# Side-chain swaps in a minibinder against a YdhG-like protein

The target was a YdhG-like domain-containing protein from Occultella.

Target sequence: MGGRVEDVTGGLDAPVREIVQRLRDLVAGTIPQVLEEPDPASGLIGYSFKPGTYTFLVAGIAPHTAHVNLMFARGAELADHDPGELLEGTGKRARHIRFVTATDVDRPGIQELLAEAARRTPRP

Its binding site spanned several strands and their neighbouring loops. The target offered nonpolar side chains such as L44, L57 and M71, the acids E37, D39 and E88, and the basic residues K92, R93 and R98.

Starting minibinder sequence: MKKAKSVYFAAMLVHRFLEDIEDRGYKPEQISEDAEKLQSGEDLETWKKLGEPVKMIYVNKKDPSKKLEVTIKVEKVEEGKYNVTLEAKEQ

Here is the predicted structure of the unmutated complex.
């Protein structure tokens, strides 16, 4: 039940939608047990080991008009796994990686960050 | 005003909004514990300040005379529905 991914992505410009699709594939390929939760009301896609709760949240996809952010709930903890300095942000916990083109998804280091984020996230 | 189906989607909206302001070259004038609480989503459903506006000042890194007053409010409407108010107003 709930929203569908198409309800989140259907209004996006094609370049932005392609970035979202590439990131979805990368997350699913890196964390096969993760649950994908689209929320059309907010325009976001959440990735967690149990939907709807912060405790189990690993990452999220946040589309913008001309770019996409991949948000890491525990991004501040991942600094030692980010030699490429991909993570941005100044909060105490969350960080994000910015994607402007689809080829930005091919940058090295993103998959390791996702894997480490998953390792640090509690299971229900 | 935006809507979210859970507190952690509301927190993701807050995070996205504040990072967009930082992408525009602004930084927070002071660390706001209330804003950090809202971004985290942790224990937000029982937070006593939920529904109250949180206000803070962001300053332009290149021109400290340029400031934004940022207002965030996360309000539970009913189970599975939150209203998220996100405003930035030039001073």

The 91-residue binder met this site mainly through its first helix. Each step applied one or more swaps to the best design so far and was judged against it. All structures and binding effects described here were computed, not measured.

## 1. F9P

The predicted effect of F9P was negative. In the binder's first helix, F9 had rested against target E37, D39, L44, I45 and G46, whereas proline only grazed the surface. Loss of the ring and proline's poor fit in helices may both have contributed. The swap was dropped.

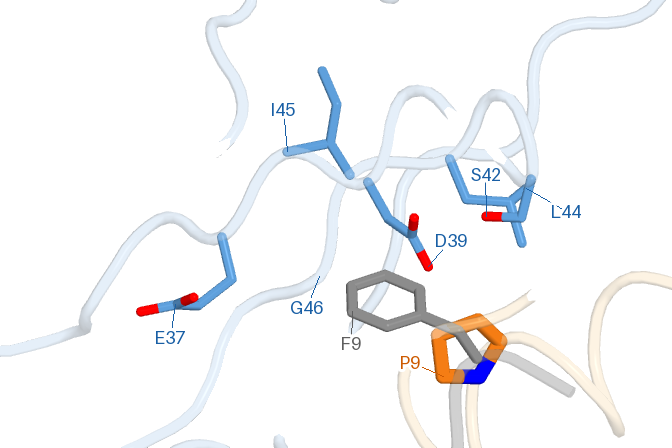
F9P near target E37, D39 and L44, with the old side chain gray, the new one orange and target residues blue. Here and below, any dashes link polar atoms that lie close in one sampled model; the text counts only contacts that most of the models share.

## 2. F9E

F9E left the score about level. The glutamate gave up the ring's packing and lay near the like charge of target D39. The binder shifted, losing the salt bridge from its K5 to target E37, while its R16 and E19 found new hydrogen bonds. These may have offset the losses. The starting design was retained.

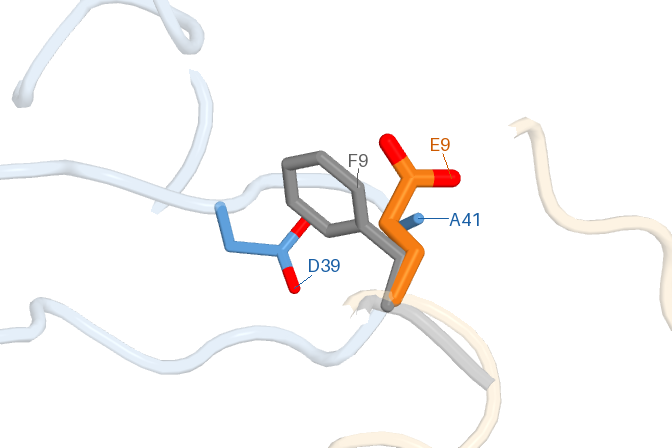
F9E near target D39 and A41, with the old binder laid onto the new pose.

## 3. F9E, D23S and V54D

Combining F9E, D23S and V54D had a large negative predicted effect. The pose shifted, E9 made almost no contact, and S23 could not replace the salt bridge between binder D23 and target R98. On the binder's third strand, D54 gained a bridge to target K92. Since F9E alone had been neutral, the added swaps were implicated, though their shares could not be separated.

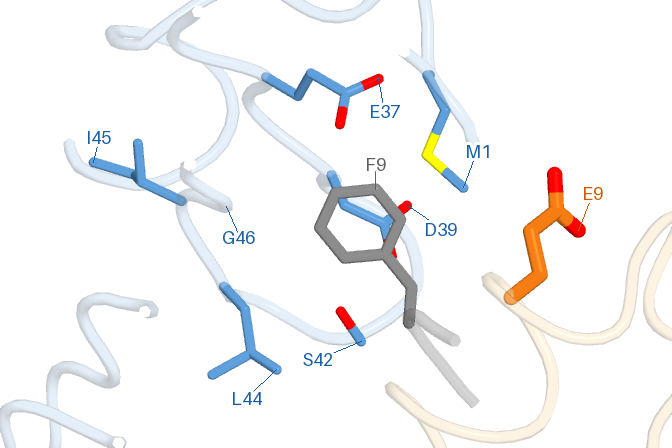
F9E with target M1, E37, D39 and L44.

## 4. Y8K, F9E and R16S

The design carrying Y8K, F9E and R16S was inferior by the score. Binder K8 formed a salt bridge with target E37, but E9 sat close to both that acid and target D39. The short S16 lost arginine's packing and its hydrogen bond to the backbone of target P63. One favourable charge pair apparently could not make up for the rest.

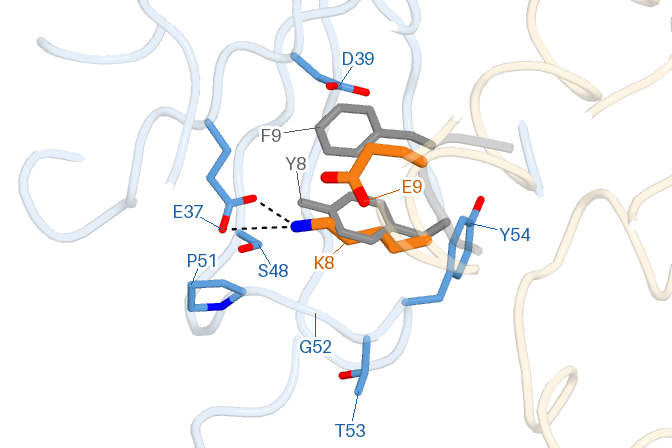
Y8K and F9E with target E37, D39, T53 and Y54.

## 5. L13H

L13H had a negative predicted effect. Leucine had fitted against target S42 and L44 from the first helix, and histidine only brushed them. A flatter, more polar side chain was probably a poorer partner for the target's leucine, despite new hydrogen bonds elsewhere.

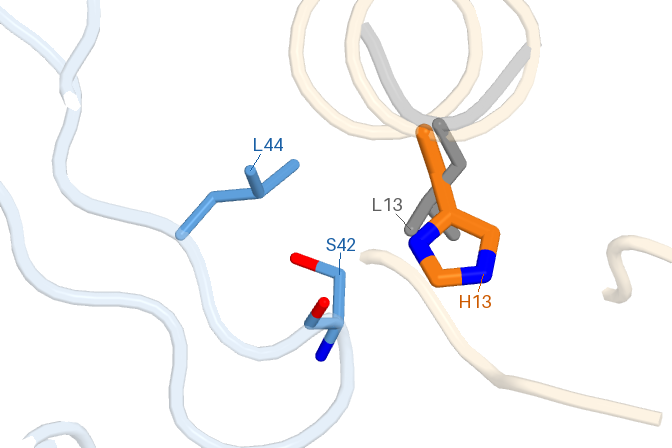
L13H beside target S42 and L44.

## 6. R16V

With R16V, the prediction was essentially unchanged. Arginine had reached target L44, A62 and H64 and hydrogen-bonded to the P63 backbone, while valine leaned on target M71 instead. The new nonpolar contact may have balanced those lost. Arginine stayed.

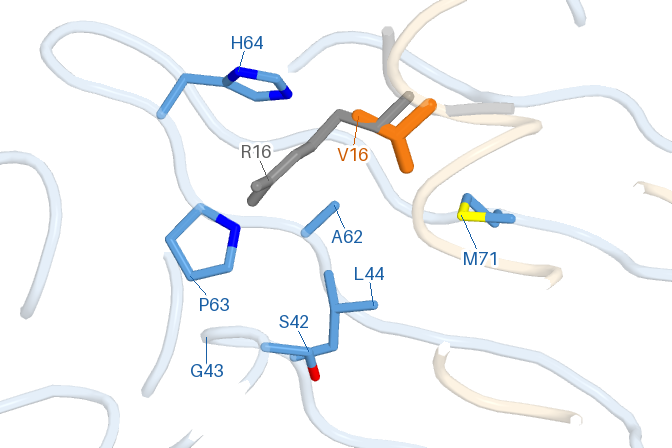
R16V among target L44, A62, P63, H64 and M71.

## 7. F9A

F9A proved inferior by the score. Alanine scarcely reached target D39 and L44, and binder K3 and K5 lost their respective bonds to target S42 and E37. As with proline, removing the ring seemed costly without a compensating shift like that seen for F9E alone.

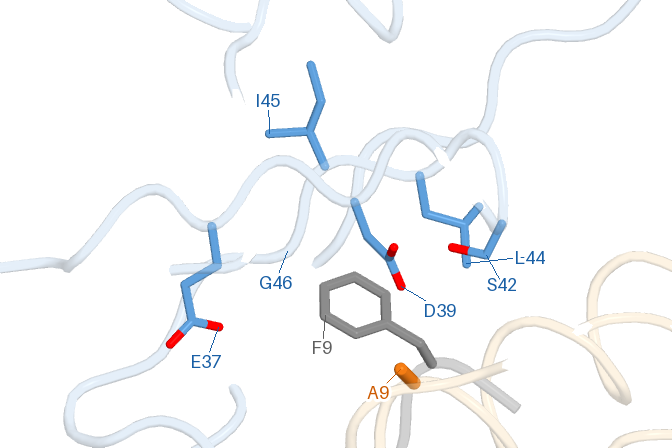
F9A with target E37, D39, L44, I45 and G46.

## 8. Y8M

The predicted effect of Y8M was large and positive. Tyrosine, early in the first helix, had hydrogen-bonded to target E37 and touched the target loop at P51 through Y54 and L57. Methionine kept only T53 and L57, but binder S6 now met target G52, and binder R16 met target M71.

A flexible, uncharged side chain may have let the helix settle better against the loop, even with fewer contacts of its own. This became the best design so far.

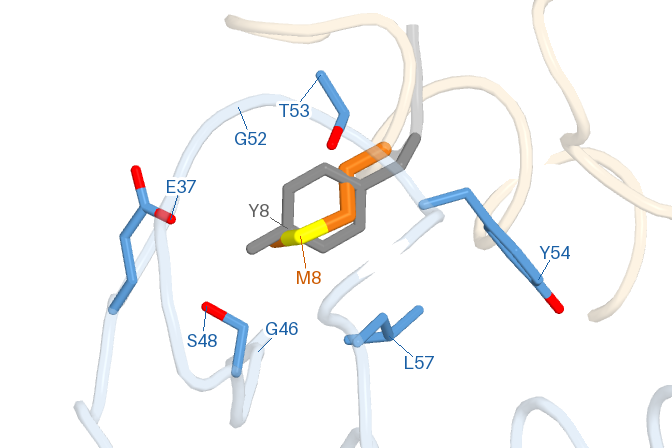
Y8M with target E37, G52, T53, Y54 and L57.

## 9. S40D

S40D made no appreciable difference to the score. In the binder's second helix, serine had hardly reached the target, whereas aspartate formed a salt bridge with target R93. Charge pairs at an interface edge often yield little because water competes for both partners, which may have applied here. The swap was not kept.

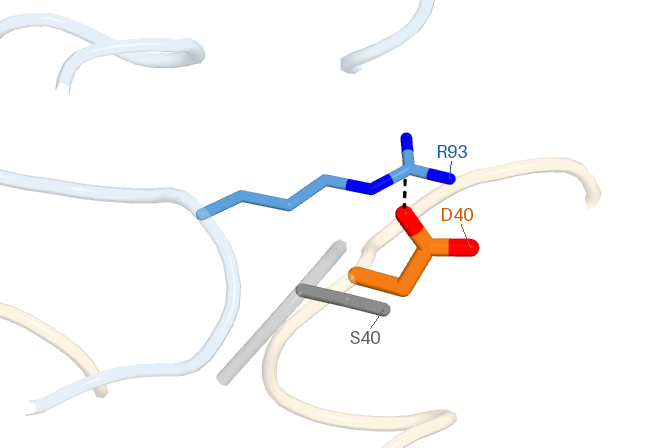
S40D beside target R93.

## 10. E19F, D43N and Q91L

Together, E19F, D43N and Q91L gave a design that was superior by the score. In the first helix, E19 had hydrogen-bonded to target N69 and H96. Phenylalanine instead spread across target M71, G89, A94, R95 and H96, a surface that plausibly rewarded a broad nonpolar ring.

Binder loop positions 43 and 91 had no lasting target contact before or after. E19F was thus the likeliest contributor, but it was not tested alone. All three swaps were carried forward.

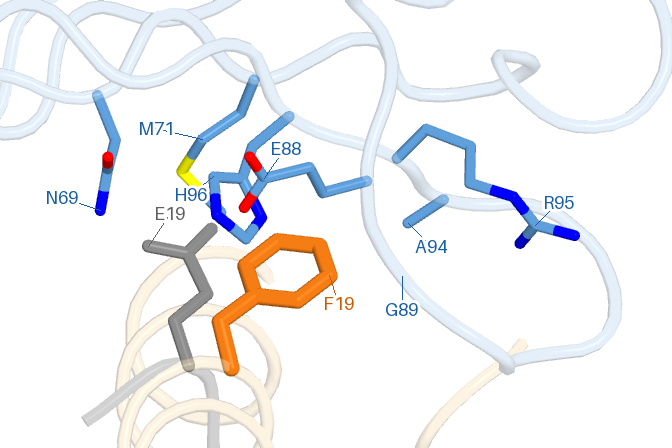
E19F with target N69, M71, G89, A94, R95 and H96.

## 11. F9I, E22Y and D23S

For F9I, E22Y and D23S, the predicted effect was strongly negative. Of the ring's former partners, I9 kept only target D39. Binder Y22 still touched target T90 but lacked glutamate's hydrogen bonds, and S23 lost the bridge to target R98. Both ends of the first helix gave up contacts at once, so no single swap could be blamed.

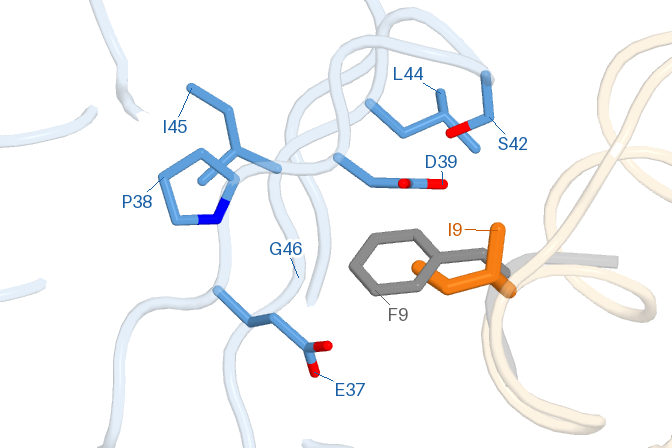
F9I with target E37, D39, L44, I45 and G46.

## 12. E22Q

By the score, E22Q was inferior. Glutamate had nestled against target T90 and hydrogen-bonded to both its side chain and its backbone, while glutamine kept only the side-chain bond. A carboxylate has two accepting oxygens and an amide just one, which may explain the preference. Binder M8, M12 and H15 also lost contacts.

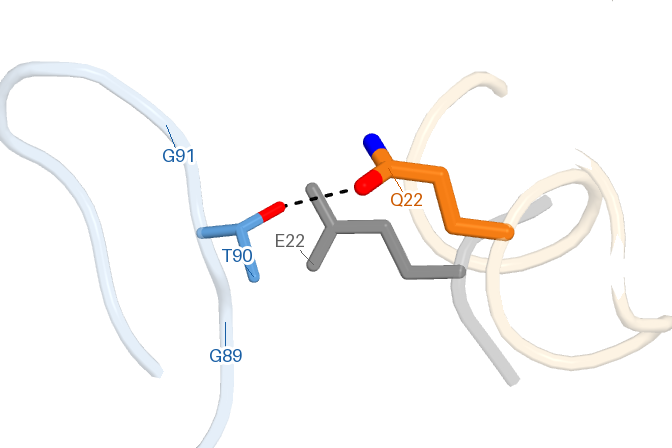
E22Q beside target G89, T90 and G91.

## 13. T46K

T46K was neutral in the prediction. Neither residue at this binder loop position engaged the target steadily. A new contact between binder M8 and target Y54 brought no evident benefit, and threonine was retained.

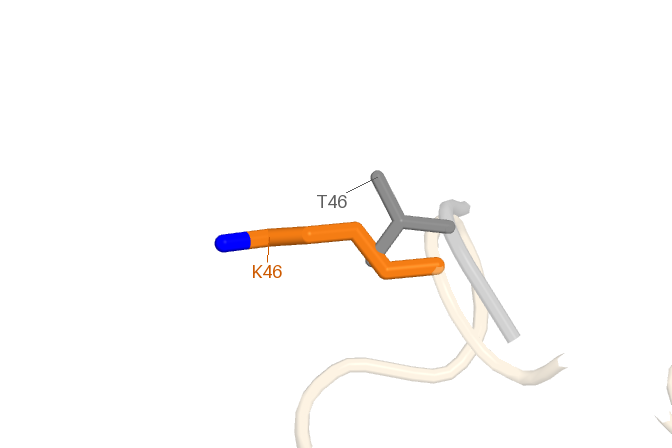
T46K, with no target residue close enough to be drawn.

## 14. H15L

The score stayed about the same after H15L. Leucine lay against target Y54 and A94 just as histidine had, suggesting that this first-helix position did not depend on histidine's polar atoms. The swap was not adopted.

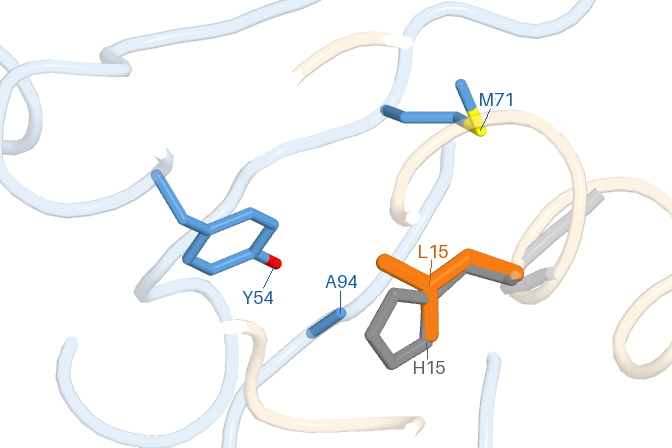
H15L with target Y54, M71 and A94.

## 15. R24K, S40D and G80N

The step combining R24K, S40D and G80N had no clear predicted effect. None of these binder residues held a steady target contact, and this time D40 did not bridge to target R93. That pairing therefore appeared to depend on context. The best design so far was unchanged.

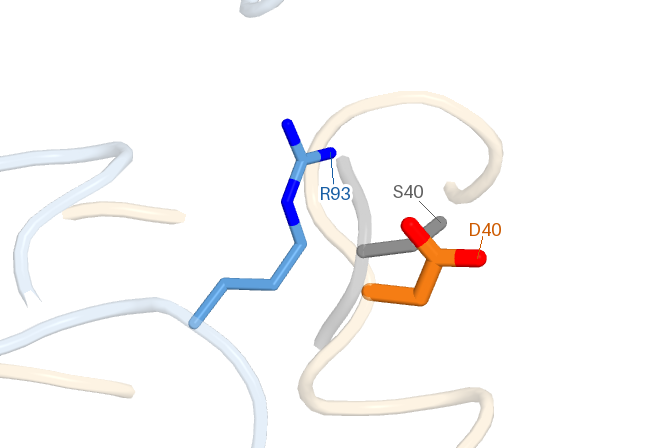
S40D with target R93.

## 16. F19W

F19W scored on a par with the best design so far. Tryptophan covered target M71, A94, R95 and H96 but not G89, and some contacts earlier in the binder's helix were lost. The patch seemed to accept either aromatic ring without rewarding extra size, and phenylalanine remained.

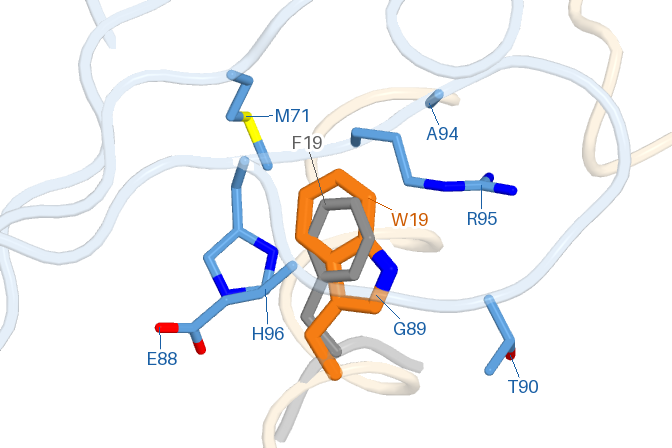
F19W with target M71, G89, A94, R95 and H96.

## 17. M8G, F9Y and F19L

M8G, F9Y and F19L together were far inferior by the score. Glycine lost methionine's packing and the backbone hydrogen bond to target G52, and L19 retained only target H96. Binder Y9 kept most of phenylalanine's contacts and added hydrogen bonds to the backbone of target E37 and G46. Reduced coverage at positions 8 and 19, with glycine's tendency to loosen helices, was a plausible cause, although no swap was isolated.

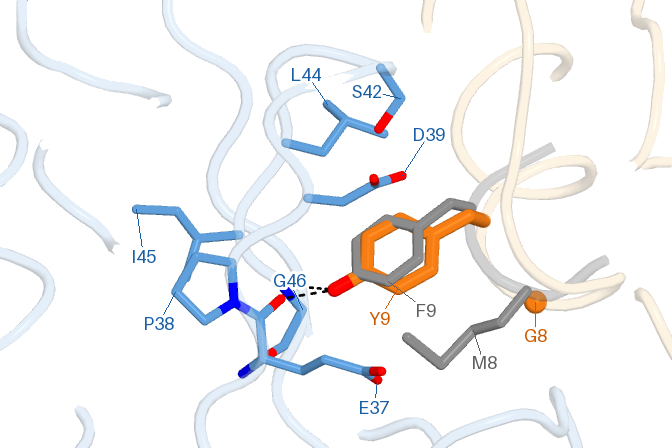
F9Y and M8G with target E37, D39, L44 and G46.

## The final design and what the target favours

The best design overall came from step 10. It carried Y8M, E19F, D43N and Q91L, was far superior to the start by the score, and had a confidently predicted interface.

Final sequence: MKKAKSVMFAAMLVHRFLFDIEDRGYKPEQISEDAEKLQSGENLETWKKLGEPVKMIYVNKKDPSKKLEVTIKVEKVEEGKYNVTLEAKEL

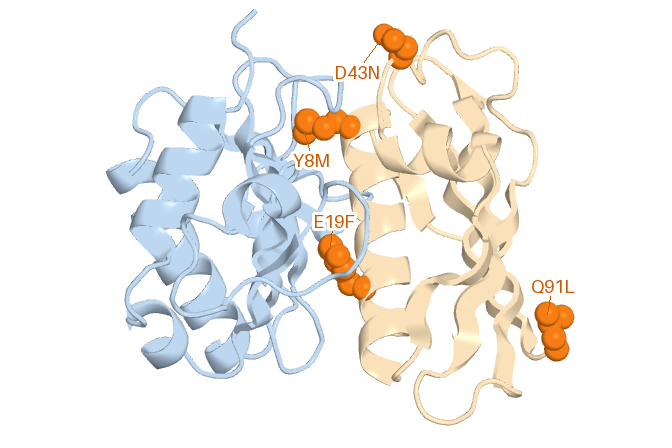
The whole final complex, with the target pale blue, the binder pale orange and side chains that differ from the start as orange spheres.

The predictions favoured a binder helix with a largely nonpolar face, carried by positions 8, 9, 12, 13 and 19. Methionine at 8, against target T53 and L57, gave the clearest single gain. Phenylalanine suited position 9 over the target's strands, and leucine suited 13 beside target L44. An aromatic ring at 19 covered target M71 and A94 through H96. Binder M12 also made broad contact but was never varied.

Polar contacts flanked this face. Glutamate was preferred to glutamine at binder position 22, facing target T90. Binder K5 and D23 formed salt bridges with target E37 and R98, respectively, though neither was tested alone. Positions 15 and 16 tolerated leucine and valine, respectively, and an added charge at 40 or 46 brought no predicted gain.

The predictions argued against proline or alanine at 9 and histidine at 13. Glutamate at 9 broke even only on its own, in a shifted pose. Combinations that removed D23, or shrank positions 8 and 19 together, fared worst.